Designing a minibinder against an actinomycete DinB-like protein

The surface our binder covers is part helix and part loop. It belongs to a DinB-like domain-containing protein from Actinomycetes. The helices present acidic side chains, histidines and an arginine. One neighbouring loop carries a tyrosine between glycines, and another holds a tryptophan among charged residues.

Here is the target: MSTSTTGDVRAAQRILADAFTRMDDLAEELTASIDDVVAKYRPDPESNSIAWLVWHSARVMDDHVSELAGKPQLWDTWREKFDLPFGPEATGYGQRPADVRKVHPDLDKLYAYFHAVYERVIEYIESLTPEELDRVVDRRWDPPVTASSRLVSVLGDVTQHLGQASYVKGLAERADAD

And here is the starting minibinder, 78 residues long: QELTESQQKNRAALRRVVDELRARGLDPSDPRAFARALREEVGKTGAEPTYRDRKEVLLAAGVRFESEGTFMLFMSQI

A model of the two together, with the target as the first chain:
Amino acid sequence: MSTSTTGDVRAAQRILADAFTRMDDLAEELTASIDDVVAKYRPDPESNSIAWLVWHSARVMDDHVSELAGKPQLWDTWREKFDLPFGPEATGYGQRPADVRKVHPDLDKLYAYFHAVYERVIEYIESLTPEELDRVVDRRWDPPVTASSRLVSVLGDVTQHLGQASYVKGLAERADAD
Amino acid sequence: QELTESQQKNRAALRRVVDELRARGLDPSDPRAFARALREEVGKTGAEPTYRDRKEVLLAAGVRFESEGTFMLFMSQI
């Protein structure tokens, strides 16, 4: 069943933990370095804001990694603190400009949620075994999705969205300077 | 395993979108066609489909994507 070795797991753990830690560092920097005006800024009516992008990134990590770990999402208890007008399972995917504008939580609270999810992700990574790394979690894809493949997909999504948030920050700060 | 009333409503709305697009000869994996049809359906029903609702319905309907990662990125683009 599993073809991964203990050495393979240790290498995967080192790489993935480093990568997700960089995302936590970036989320901290983003939320600590802006105010509410910059956090809500959108380059055009169809664009996502920094606040939305950071929230969405945390929701994606929570949704997918909590599922991998077999745990309830952290969002189940955190969503009450955010008071968002969305259903309890909302992750932001497919939301329209009107929905994006509704995402403006306190930046400290936003990072606190992101960081709590990040800690859940690190805990899961540290718990990996050869069997878990290779575990098939969705057979509807070709090739079937493994736990390791899903972690890579989640990392890619978060990296892309936080990169977008960093780009929007630069745009917002230059526009404000005018 | 038991879907909530909200999940049932959302998934029924998505199935109607896929069926309508196919009946009109449109590709449900075309993000512009899908987004337009979904907007109309949401306007009529007030459905709030989640990522999981969309994945479950589209995959069950045989709408194909290259990978889970590609599907995640695809959803971010529409």

Every structure and every effect on binding that we discuss is computed, and none is measured. Each trial alters the best binder so far, which we call the parent sequence, and its changes carry forward only if they improve on it.

We begin with asparagine in place of Gln7, in the binder's first helix, and predicted stability stays about the same. Glutamine only grazes the target's Glu89, and the shorter amide finds no lasting partner, so there seems little to lose. We keep Gln7.

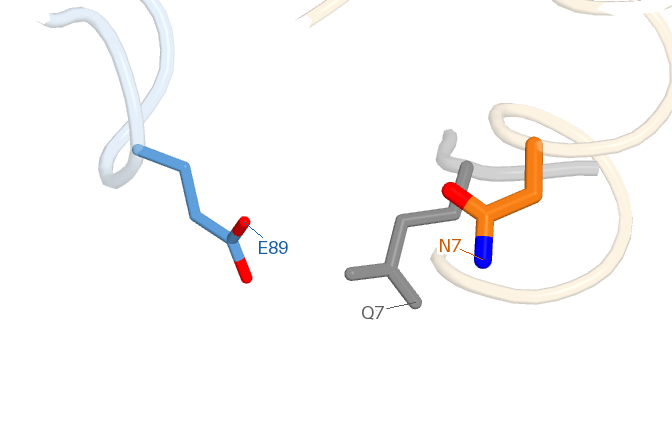
Asparagine (orange) in place of Gln7 (gray), beside the target's Glu89 (blue). Dashes in these pictures mark polar contacts in a single prediction; some don't hold up in repeat predictions, and the text doesn't count them.

The second trial puts lysine in place of Thr50, leucine in place of Phe65 and tyrosine in place of Ser67, all in loops. Together they are predicted to destabilize the complex greatly. In the parent, Thr50 rests against the target's Glu89, while Phe65 and, faintly, Ser67 meet its Trp141. The variant cannot be placed reliably, so we cannot say which change does the harm.

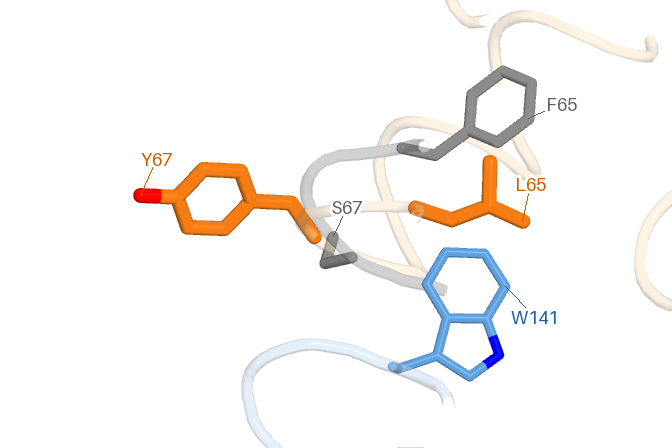
Tyrosine in place of Ser67 and leucine in place of Phe65, near the target's Trp141.

Next come leucine in place of Tyr51, proline in place of Glu66 and phenylalanine in place of Met72, a set predicted to stabilize the complex. In helix three, leucine keeps tyrosine's contacts with the target's His64 and Tyr93. The loop proline gives up only a glancing contact with target Asp142. In helix four, phenylalanine still meets the target's His64 and Ser153 and adds Arg150. Its broad ring may fill that space better, though the trial does not isolate it. All three changes enter the parent sequence.

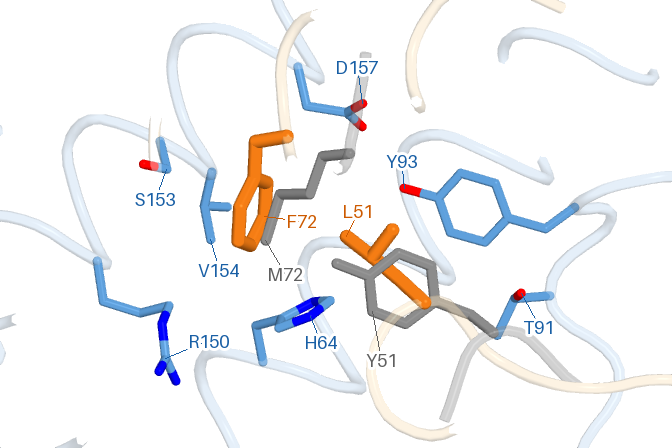
Phenylalanine in place of Met72 and leucine in place of Tyr51, with target residues including His64, Tyr93, Arg150 and Ser153.

Asparagine in place of Arg52, in helix three, is predicted to destabilize the complex. Arginine forms salt bridges with the target's Asp63 and Glu67 and hydrogen bonds to the Asp63 backbone. Asparagine manages just a hydrogen bond to Glu67, probably because it lacks the length and charge that suit this acidic patch.

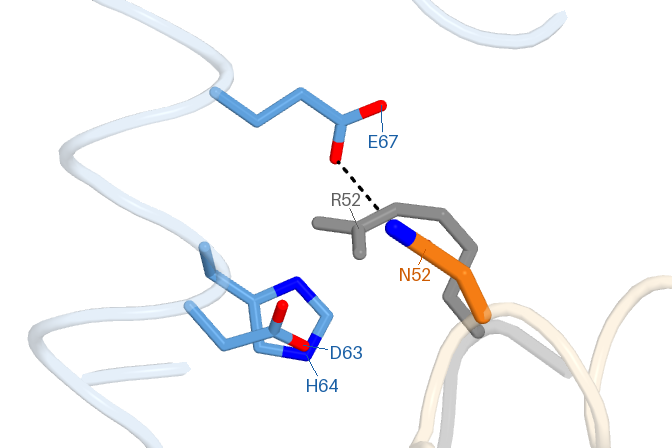
Asparagine in place of Arg52, facing the target's Asp63, His64 and Glu67.

With tryptophan in place of Glu56, tyrosine in place of Glu68 and threonine in place of Ser76, the prediction is a large destabilization. The parent's Glu56, in helix three, pairs with target Arg140. In helix four, Glu68 pairs with target Arg150, and Ser76 hydrogen bonds to the target's Gln160 and His161. No dependable arrangement emerges for the variant, but removing acids that face arginines is a plausible cause.

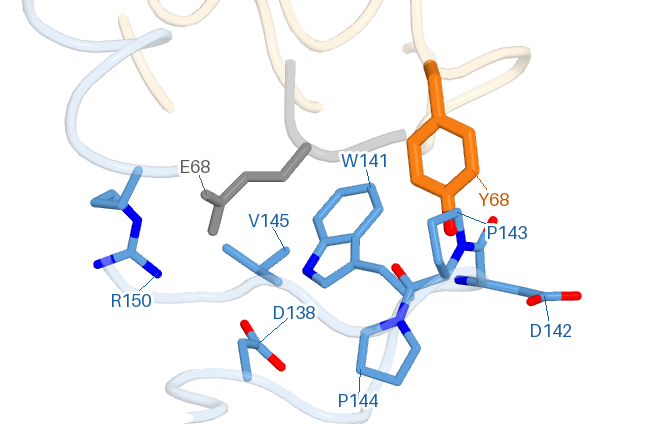
Tyrosine in place of Glu68, overlaid on the parent's pose near the target's Trp141, Val145 and Arg150.

The sixth trial is simply glutamine in place of Glu56, and it is predicted to destabilize the complex severely. Glutamine has nearly the shape of glutamate but cannot form its salt bridge to target Arg140, and the binder's placement becomes uncertain. This suggests that the negative charge itself matters.

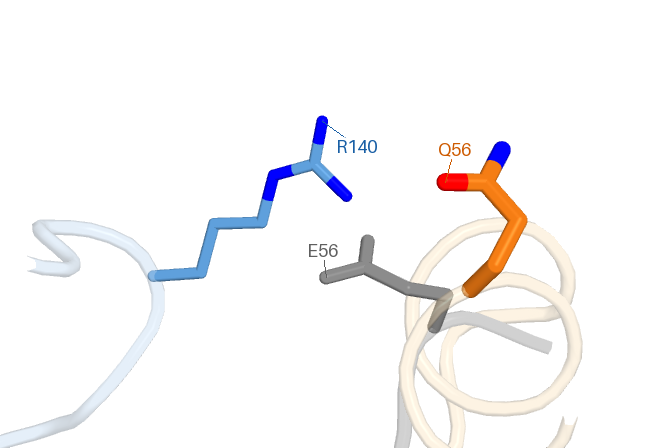
Glutamine in place of Glu56, beside the target's Arg140.

Now take lysine in place of Arg52. The modelled complex is destabilized. Lysine keeps the positive charge yet holds neither Asp63 nor Glu67 of the target. Taken with the asparagine result, this points to a need for arginine's reach and its flat guanidinium group, which can engage neighbouring acids at once.

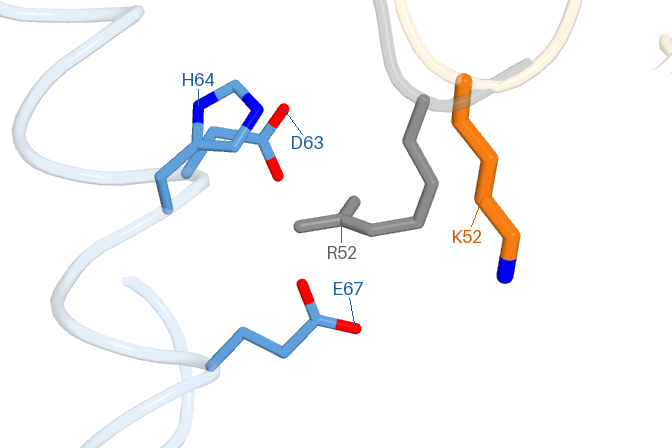
Lysine in place of Arg52, with the target's Asp63, His64 and Glu67.

Lysine in place of Glu48, isoleucine in place of Leu51 and aspartate in place of Glu56 are together predicted to destabilize the complex sharply. The parent's loop residue Glu48 lies against the target's Phe86 and Ala90 and hydrogen bonds to its Gly87 backbone. We have no trustworthy contacts for the variant. Aspartate may fall short of target Arg140, but the reversed charge at 48 or the altered branching at 51 could also be responsible.

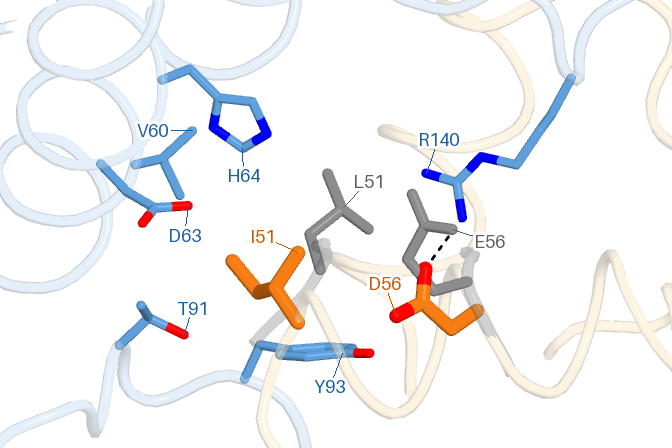
Isoleucine in place of Leu51 and aspartate in place of Glu56, with target residues including His64, Tyr93 and Arg140.

The ninth trial combines asparagine in place of Glu48, phenylalanine in place of Leu51 and asparagine in place of Arg52, and is predicted to destabilize the complex. Phenylalanine preserves the packing against the target's His64 and Tyr93, but Asn48 merely skims target Gly87, and Asn52 hardly reaches target Glu67. Since Asn52 is unfavorable alone, its missing salt bridges may be explanation enough.

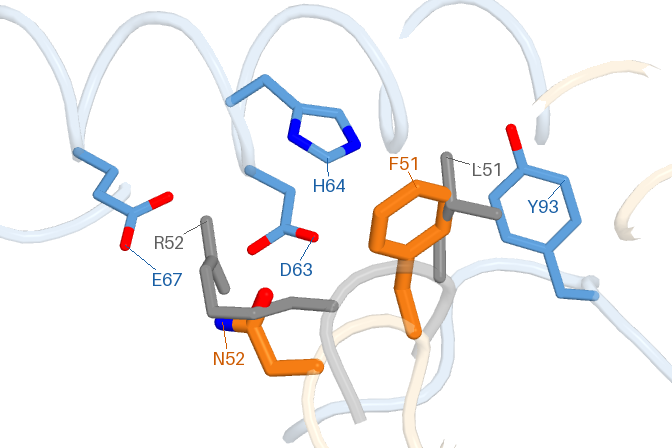
Phenylalanine in place of Leu51 and asparagine in place of Arg52, near the target's Asp63, His64, Glu67 and Tyr93.

For arginine in place of Ser76, the computed effect is destabilizing. Arginine gains a salt bridge to target Asp157, but the hydrogen bonds to the target's Gln160 and His161 disappear, and the binder's Leu51 comes away from target His64. The new charge pair apparently does not repay the cost of fitting a long side chain here.

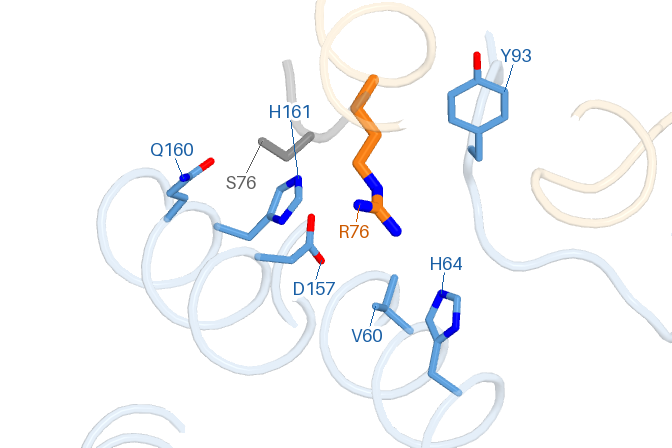
Arginine in place of Ser76, among target residues including Asp157, Gln160 and His161.

We turn to leucine in place of Ser6, methionine in place of Phe72 and alanine in place of Met75, which are predicted to destabilize the complex. Leu6 has no persistent partner. Met72 lies along the target's Ser153, Val154 and Asp157 but loses the ring's contacts with His64 and Arg150. Ala75, also in helix four, actually settles against the target's Tyr93 and Gly94. The result fits a preference for phenylalanine at 72 without proving it.

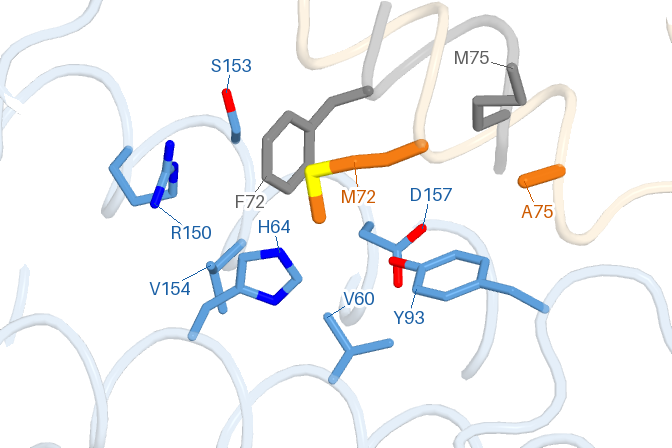
Methionine in place of Phe72 and alanine in place of Met75, with target residues including His64, Tyr93, Arg150 and Ser153.

Phenylalanine in place of Arg54, in helix three, is predicted to stabilize the complex greatly, and it joins the parent sequence. The contacts do not readily explain this, since the ring touches target Tyr93 less than arginine does. Elsewhere, the binder's Glu68, Phe71 and Phe72 gain contacts with the target's Ser153, Trp141 and Asp157 respectively, but the same gains appear in the unfavorable ninth trial.

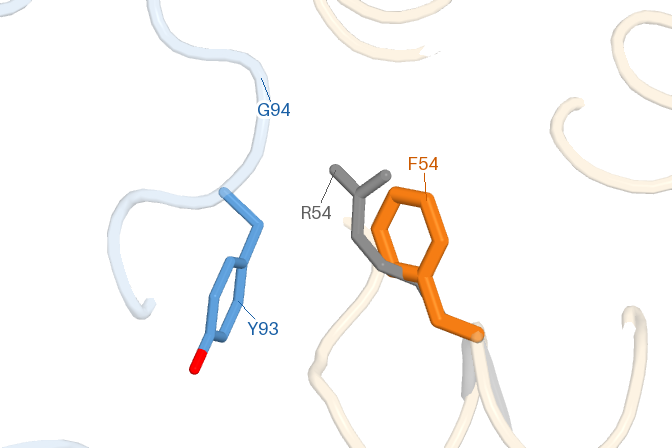
Phenylalanine in place of Arg54, beside the target's Tyr93 and Gly94.

Then we have valine in place of Thr50, tyrosine in place of Phe54 and glutamate in place of Leu59. A strong destabilization is predicted. Locally each looks attractive: Val50 adds target Thr91, Tyr54 leans on target Tyr93, and Glu59, in helix three, forms a salt bridge with target Arg140. The binder's Gln7, Glu48 and Arg52 lose some contact, but that does not clearly account for so large an effect.

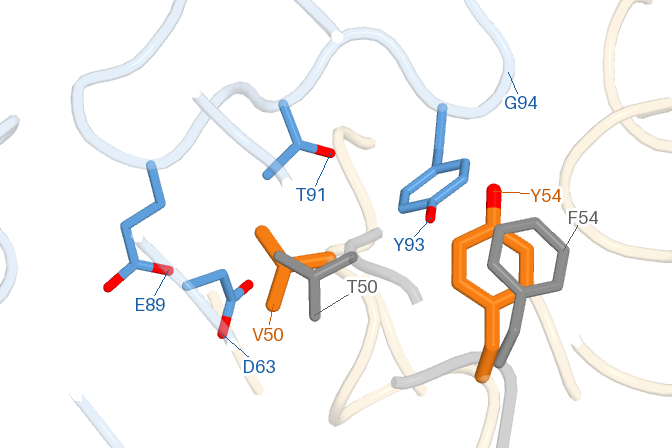
Valine in place of Thr50 and tyrosine in place of Phe54, with target residues including Glu89, Thr91 and Tyr93.

The fourteenth trial brings alanine in place of Ser6, tyrosine in place of Leu51 and alanine in place of Gly69. It is predicted to stabilize the complex, and becomes the parent sequence. Tyr51 meets the target's His64 and Tyr93, as leucine does. Ala6 makes no lasting contact, and Ala69, like glycine, only brushes target Ser153. Both alanines sit in helices and may steady them, although we cannot separate their effect from the tyrosine's.

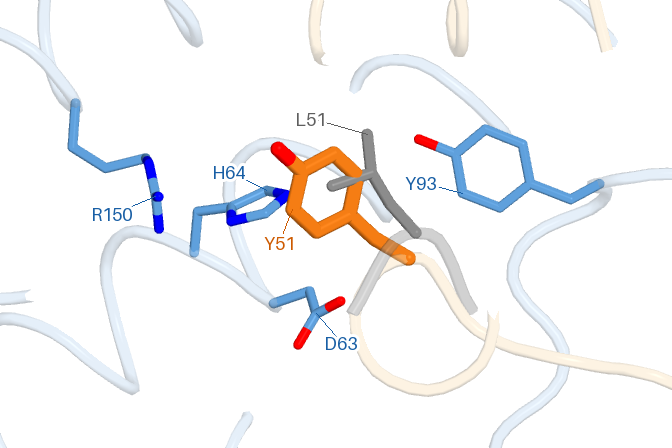
Tyrosine in place of Leu51, with the target's Asp63, His64, Tyr93 and Arg150.

Tyrosine in place of Gln7, tyrosine in place of Lys44 and tryptophan in place of Glu48 are predicted to be heavily destabilizing. In this parent, Gln7 hydrogen bonds to target Glu89, a contact Tyr7 loses. Trp48 lies over the target's Gly87 and Pro88 without glutamate's hydrogen bond to the backbone. Tyr44, in helix two, gains bonds to the target's Gly94 and Arg96, but perhaps the polar losses outweigh them.

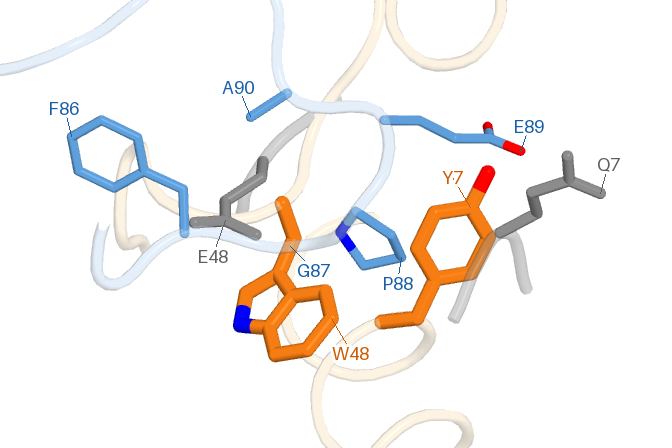
Tryptophan in place of Glu48 and tyrosine in place of Gln7, along the target's Phe86 to Ala90.

With tyrosine in place of Arg39, methionine in place of Tyr51 and leucine in place of Phe71, the complex is predicted to be destabilized. In helix two, Tyr39 trades arginine's hydrogen bond to target Asn48 for one to the backbone of target Gly94. Met51 and Leu71 keep the partners of the rings they replace, while the binder's Ile78 lets go of the target's Tyr93 and Gly94. No single cause stands out.

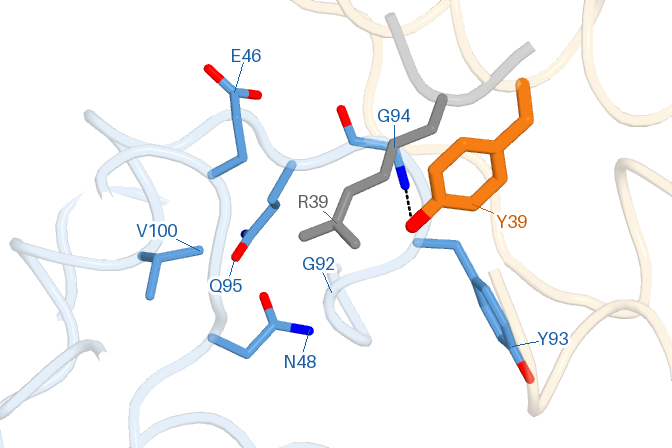
Tyrosine in place of Arg39, near target residues including Asn48, Tyr93 and Gly94.

The best design overall is therefore the one from the fourteenth trial: QELTEAQQKNRAALRRVVDELRARGLDPSDPRAFARALREEVGKTGAEPTYRDFKEVLLAAGVRFPSEATFFLFMSQI

It differs from the start by Ala6, Phe54, Pro66, Ala69 and Phe72, and is predicted to form a much more stable complex.

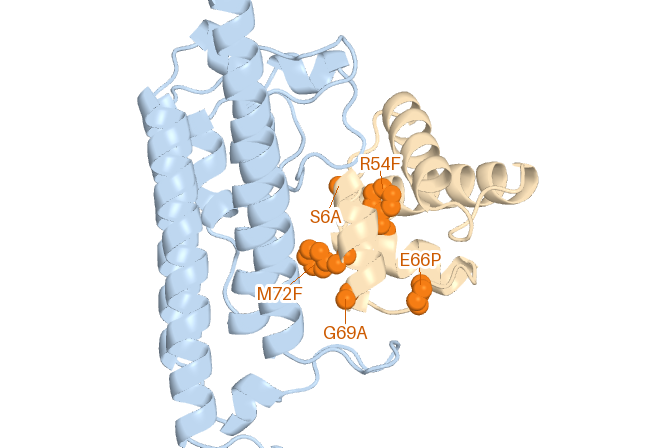
The final complex, with the target pale blue, the binder pale orange and side chains that differ from the start as orange spheres.

So what does this target want? The predictions favor glutamate at binder position 56, facing target Arg140, and arginine at 52, spanning the target's Asp63 and Glu67. They strongly prefer phenylalanine to arginine at 54, and prefer a small, polar serine to arginine at 76. Single changes support each of these choices.

Combined changes suggest, less firmly, aromatic rings at 51 and 72 around target His64 and at 71 against target Trp141. They also suggest keeping Glu48 by the target's Gly87 backbone and Glu68 by its Arg150, with alanine at helical positions 6 and 69. The predictions argue against weakening the charge pairs at 52 and 56, even with a close chemical relative, and against adding bulk at the expense of existing hydrogen bonds.